How can a small protein grip a surface that offers more grease than charge? The site here, on TraA from Enterobacteriaceae, is mostly helical and rich in leucine, methionine, isoleucine and phenylalanine, with a few polar groups among them. A binder has to cover those oily side chains without stranding the polar ones.

The target sequence is: MSPQLFQKMASISLLEDMFPELSGNQLKVCILYAMGASYDAIAQNCHISTETARTYLKRSIRKLNLEGYDALRSAVLMRAFFLIISKR

We begin with this 89-residue minibinder: SLSKEEKEEKVKAVAELLQIFVKNFNGKEITEEEALEILKKVKEMSDDEIEELVKKLAEEAPPGFPPKIPASDMLMFLKQSRDFLRELD

Every structure and every shift in binding below is computed, and none has been checked by experiment. The binder meets TraA with helix 1, helix 4 and the loop before helix 4. Each mutant is built on the parent, the best design so far, and replaces it only by outperforming it.

## Positions 9, 70 and 77

What do you expect from E9→D/P70→K/F77→H? It is predicted to weaken binding sharply. In the parent, E9 and P70 only graze TraA, while F77 rests against target F81. The mutant cannot be placed reliably. Trading a phenyl ring for a smaller, polar one is the likeliest cause, though the mutations are not separated.

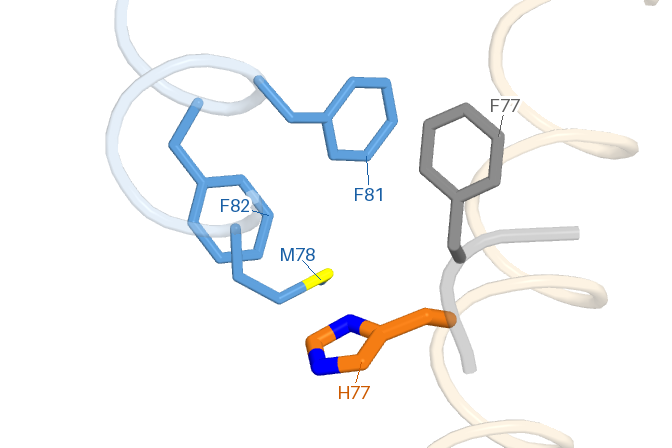
F77→H laid onto the parent's pose, with the old side chain gray, the new one orange and target M78, F81 and F82 blue. Here and below, any dashes link polar atoms that lie close in one sampled model; the text goes by what most predictions agree on, which may be fewer bonds.

## Positions 17 and 80

How does L17→T/Q80→K fare? It underperforms in silico. Binder L17 spans target L5, F81 and I84, but the shorter threonine reaches only F81. Binder Q80 lies against target F81 and F82, and lysine keeps only F82. Both changes leave hydrophobic surface less covered, which plausibly explains the loss.

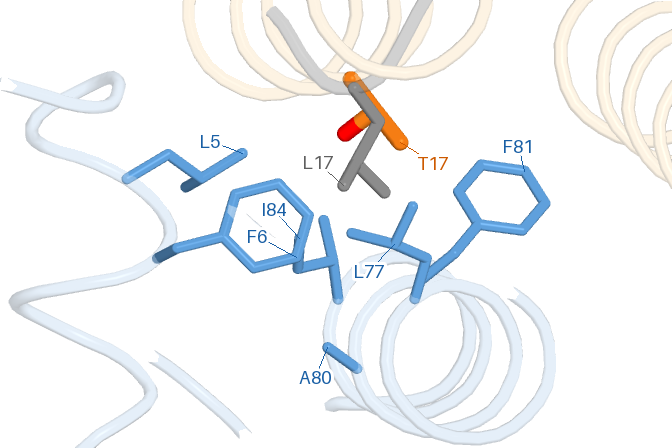
L17→T among target L5, F81 and I84.

## Positions 10 and 73

Does K10→R/D73→E, which preserves both charges, make a difference? Predicted binding stays about level. Binder K10 hydrogen-bonds to the backbone of target I84 and S86, whereas arginine bonds to that of K87. Binder E73 keeps the aspartate's bond to target S74. The longer side chains still find partners, apparently no better ones.

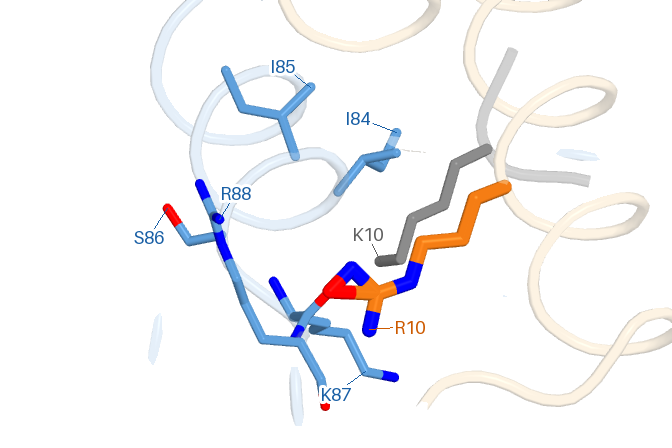
K10→R beside target I84, S86 and K87.

## Positions 77 and 80

What happens with F77→W/Q80→N? This mutant is less likely to bind, by the model. Tryptophan keeps target F81 and adds M78, but binder F21 loses its own hold on M78, and the shortened N80 gives up target F82. The larger ring may simply take surface from a neighbour.

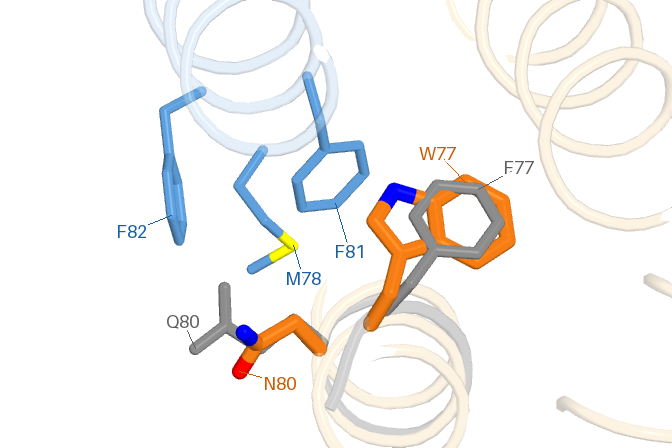
F77→W/Q80→N with target M78, F81 and F82.

## Positions 2 and 10

And if arginine returns in L2→A/K10→R? The pair is predicted to be tolerated, without gain. Binder position 2 has no lasting contact either way. R10 now bonds to the backbone of target I84, I85 and K87, so a richer hydrogen-bond network need not make a better design.

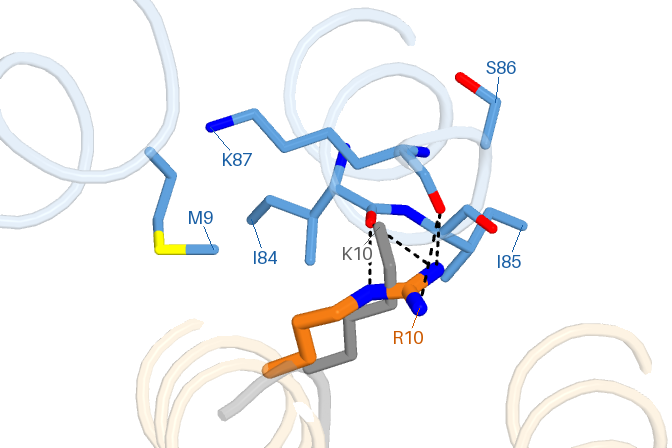
K10→R near target I84, I85 and K87.

## Positions 10 and 13

What comes of K10→M/A13→G? By the model, binding is about as likely as before. Methionine exchanges the lysine's backbone bonds for nonpolar contact with target I85, and glycine nearly lets go of target I84. The charge at binder position 10 therefore seems dispensable.

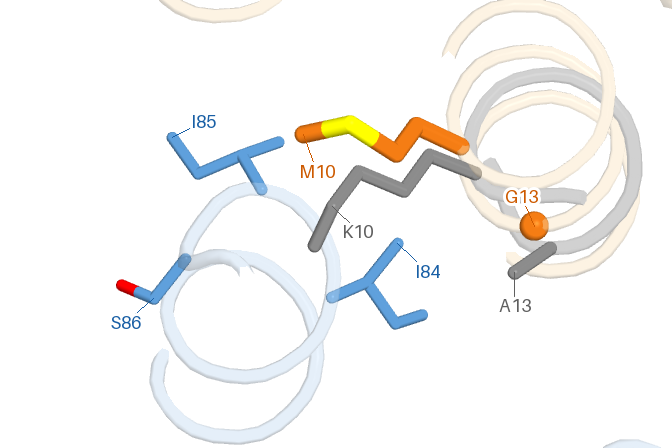
K10→M/A13→G facing target I84, I85 and S86.

## Positions 17 and 77

Where would you place L17→I/F77→K? It is predicted to be severely damaging. Both original residues touch target F81, and the mutant has no dependable bound arrangement. A charged amine probably suits that oily patch poorly, although isoleucine's different branching could also contribute.

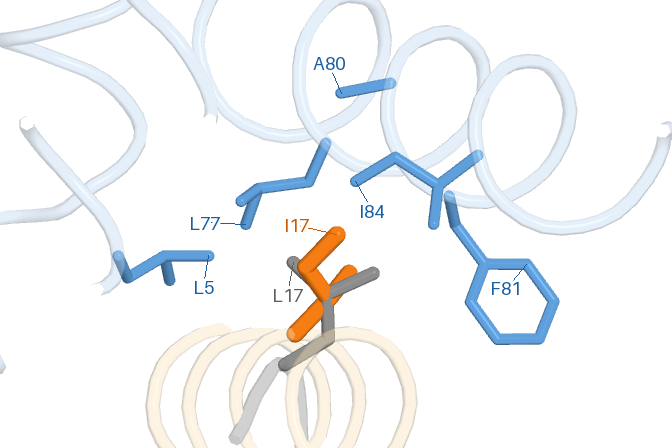
L17→I with target L5, F81 and I84.

## Positions 16, 21 and 68

What about E16→R/F21→L/K68→I? It underperforms badly in silico. In the parent, E16 engages target S2 and L5, F21 covers target L77 and M78, and K68 meets target R73. A reversed charge, a lost ring and an altered loop arrive together, and without a trustworthy structure we cannot divide the blame.

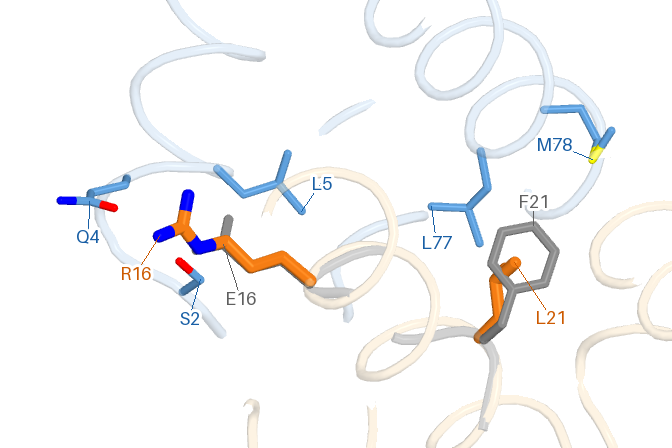
E16→R/F21→L superimposed on the parent's pose, near target S2, L5, L77 and M78.

## Positions 23 and 24

Which way does K23→R/N24→S go? It is predicted to strengthen binding, and becomes the parent. K23 has no settled partner, but arginine hydrogen-bonds to the backbone of target M35. Meanwhile serine retains only a trace of the contact that N24 makes with target R73. Arginine's long reach and flat array of donors suit a backbone carbonyl, so the new bond is an attractive explanation, though serine may share the credit.

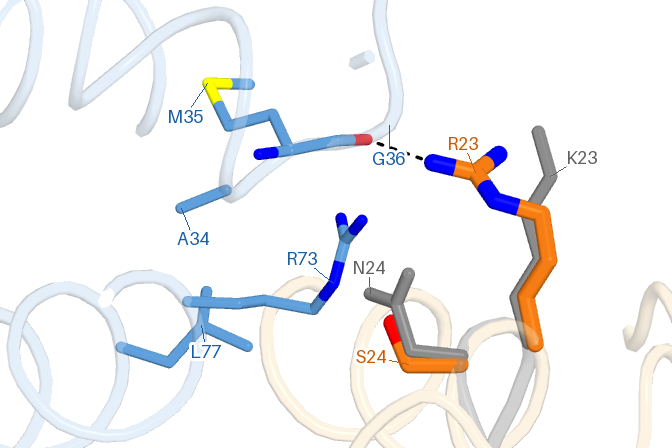
K23→R/N24→S beside target A34, M35 and R73.

## Positions 73 and 81

How does this parent take D73→A/S81→W? The mutant is far less likely to bind, by the model, which finds no convincing placement. Alanine cannot make the bond from binder D73 to target S74. Binder S81 only brushes target F81, and a bulky tryptophan there may crowd the interface.

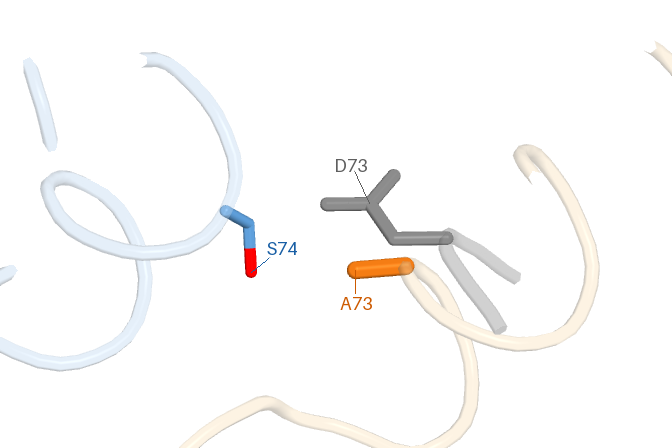
D73→A opposite target S74.

## Positions 18, 23 and 24

What follows from L18→A/R23→K/S24→D? It is predicted to weaken binding greatly, leaving the complex uncertain. The arginine that bonds to target M35 is gone, and an acid replaces the serine near target A34 and R73. Binder L18 has no steady contact with TraA, so trimming it might instead unsettle the binder's own fold.

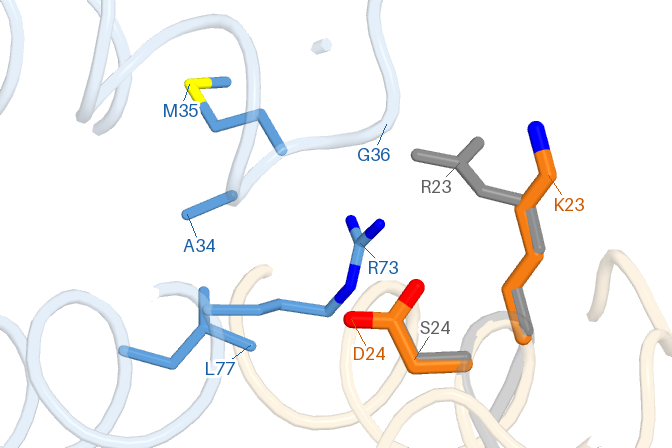
R23→K/S24→D overlaid on the parent's pose, with target A34, M35 and R73.

## Positions 14, 17 and 69

What would V14→A/L17→R/I69→T do? These mutations are predicted to be highly damaging, and no reliable complex emerges. Binder V14 and L17 both meet target F81, while binder I69 lies along target R73 and S74. Burying arginine among hydrophobic groups is probably costly, and the other mutations remove nonpolar bulk.

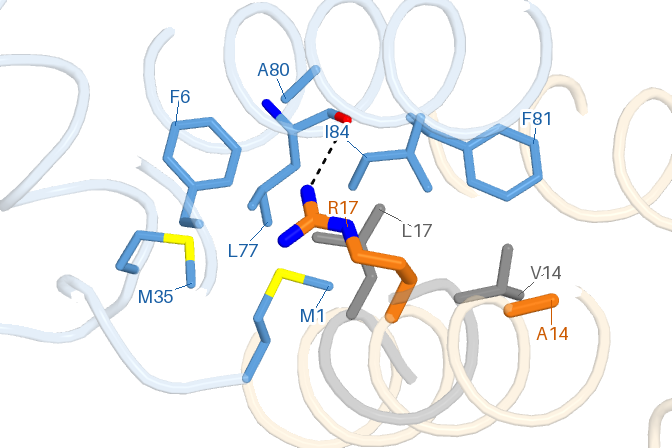
V14→A/L17→R among target L77, F81 and I84.

## Positions 17, 20 and 68

How does the all-hydrophobic set L17→F/I20→L/K68→L compare? It underperforms the parent in silico. Phenylalanine adds target L5 and A80 to the leucine's F81 and I84. However, binder position 20 swaps target L77 for L5, and position 68 loses its backbone bond to target R73. Those losses may outweigh the ring's wider coverage.

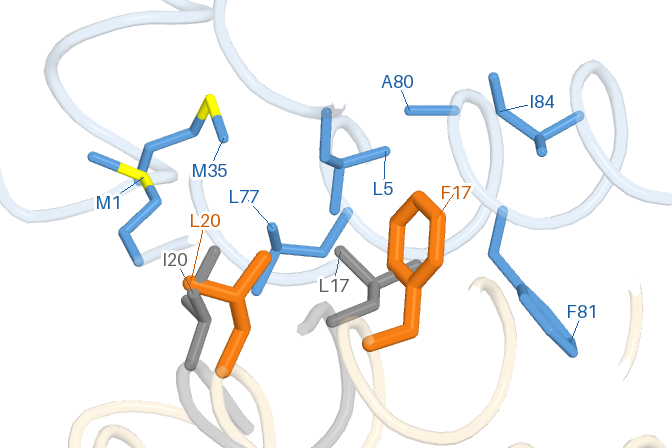
L17→F/I20→L with target L5, M35, L77 and F81.

## Positions 21 and 73

What is the effect of two new hydroxyls, F21→Y/D73→S? Predicted binding weakens drastically, with no credible docking. Tyrosine brings a polar group to the ring that covers target L77 and M78, and serine may be too short to reach target S74. Either could be responsible.

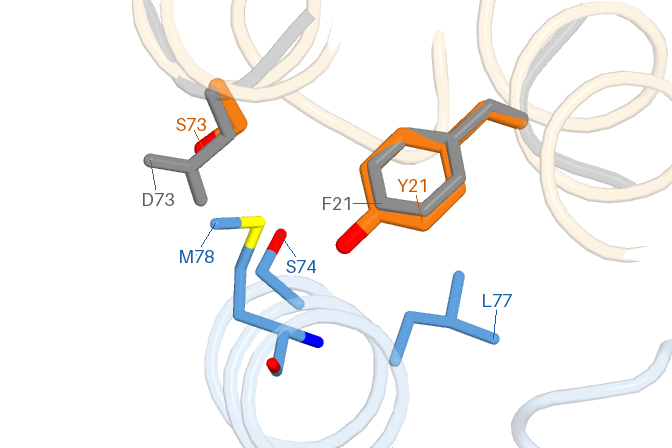
F21→Y/D73→S mapped onto the parent's pose, by target S74, L77 and M78.

## Positions 16 and 77

And two arginines, E16→R/F77→R? By the model, binding becomes much less likely. The parent's E16 sits against target S2 and L5, and its F77 against target F81, but the mutant's contacts cannot be trusted. Histidine, lysine and arginine at binder position 77 all accompany large losses, suggesting a need for a hydrophobic ring, though none is tested alone.

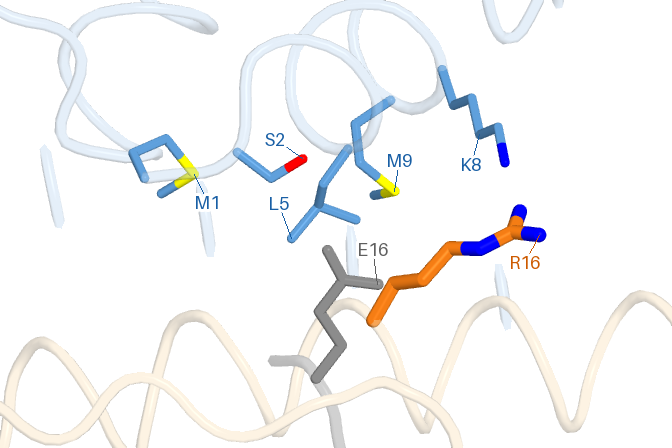
E16→R near target S2, L5 and K8.

## Positions 11, 17 and 70

Where does V11→I/L17→Y/P70→S land? It is predicted to weaken binding. Like phenylalanine, tyrosine spreads over target L5, A80, F81 and I84, but binder E16 parts from target S2 and binder I69 from target S74. Neither I11 nor S70 holds on to TraA. A larger residue at 17 may shift the binder's seating, or losing proline may loosen the loop.

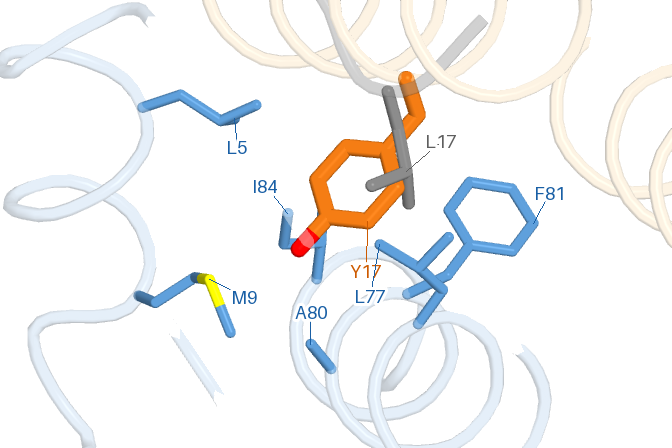
L17→Y amid target L5, A80, F81 and I84.

## Positions 13, 16 and 17

What is your guess for A13→G/E16→V/L17→Q? It underperforms heavily in silico and has no well-defined bound position. The original residues meet target S2, L5, F81 and I84. Since G13 is tolerated in an earlier mutant, suspicion falls on the polar glutamine in the leucine's oily site, with valine a possible contributor.

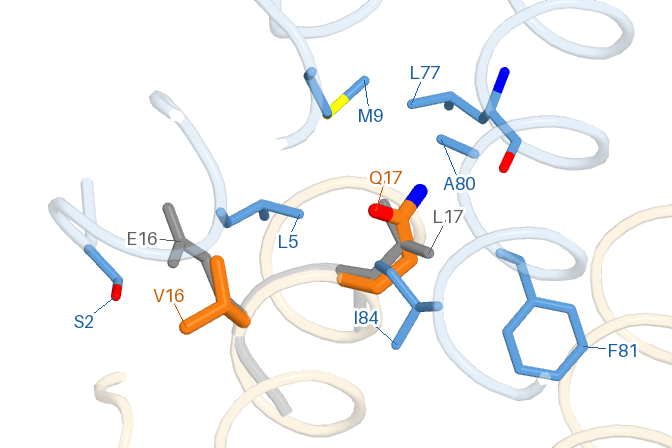
E16→V/L17→Q set onto the parent's pose, with target S2, L5, F81 and I84.

## Positions 16 and 57

How does E16→G/L57→F turn out? It is predicted to be advantageous, and both mutations carry forward. Glycine gives up the hydrogen bond to target S2 and only skims target L5. Binder position 57, in helix 3, makes no stable contact before or after. The contacts do not explain the gain, but they do suggest that the S2 bond is expendable.

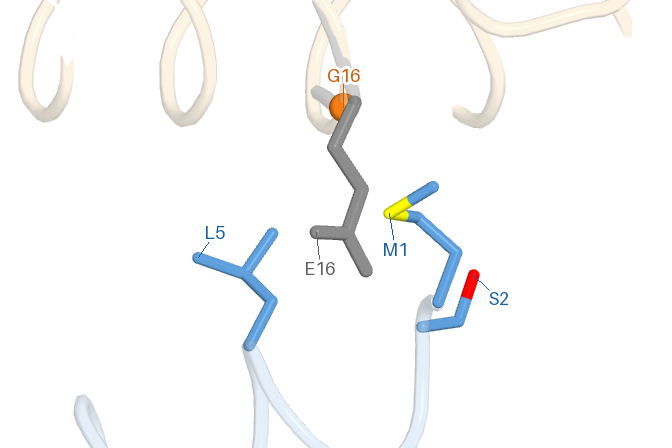
E16→G beside target M1, S2 and L5.

## Positions 14, 76 and 87

What do you make of V14→I/M76→I/E87→S? It outperforms the parent in silico and is kept. Where V14 touches target F81, the larger isoleucine meets target I85. Binder I76 preserves the methionine's contact with target M78, binder position 87 stays out of the interface, and binder K10 now also leans on target I84. A snugger hydrophobic fit is plausible, but no single mutation can claim it.

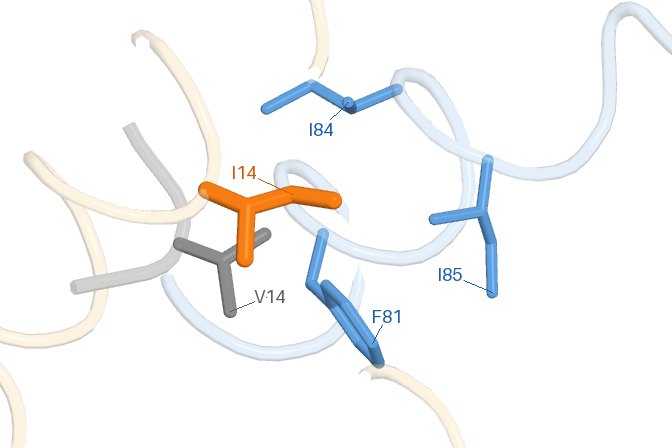
V14→I with target F81, I84 and I85.

## What the target asks for

The best design overall carries V14→I/E16→G/K23→R/N24→S/L57→F/M76→I/E87→S, and by the model it is far more likely to bind than the starting design.

Its sequence is: SLSKEEKEEKVKAIAGLLQIFVRSFNGKEITEEEALEILKKVKEMSDDEIEELVKKFAEEAPPGFPPKIPASDMLIFLKQSRDFLRSLD

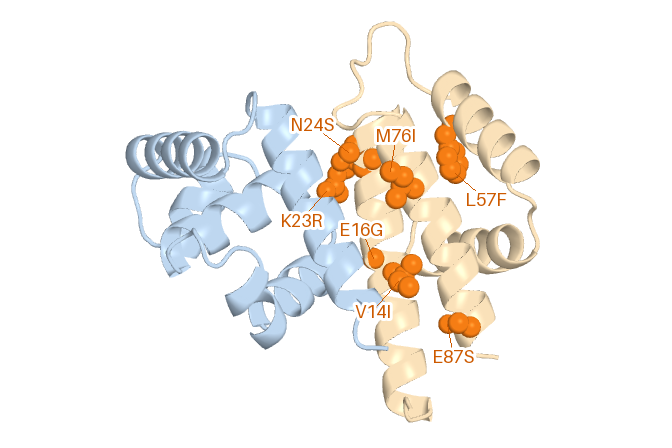
The final complex, with TraA pale blue, the binder pale orange and side chains that differ from the start as orange spheres.

So what does TraA want? The predictions favor a closely fitted hydrophobic face. On binder helix 1, that means aliphatic I14 against target I85, L17 against F81 and I84, I20 against M35 and L77, and aromatic F21 over L77 and M78. On helix 4, binder I76 covers target M78, F77 and Q80 meet target F81, and F84 meets target I85.

Around that face, they favor arginine at binder position 23 for the backbone of target M35, an acid at 73 for target S74, and a loop that holds K68 and I69 beside target R73. Binder position 10 accepts several long side chains, and 16 can do without one.

They argue against polar or charged residues at binder positions 17 and 77, rings at 17, replacing F21, and removing the acid at 73. Each of these warnings is an inference from mutations made in combination.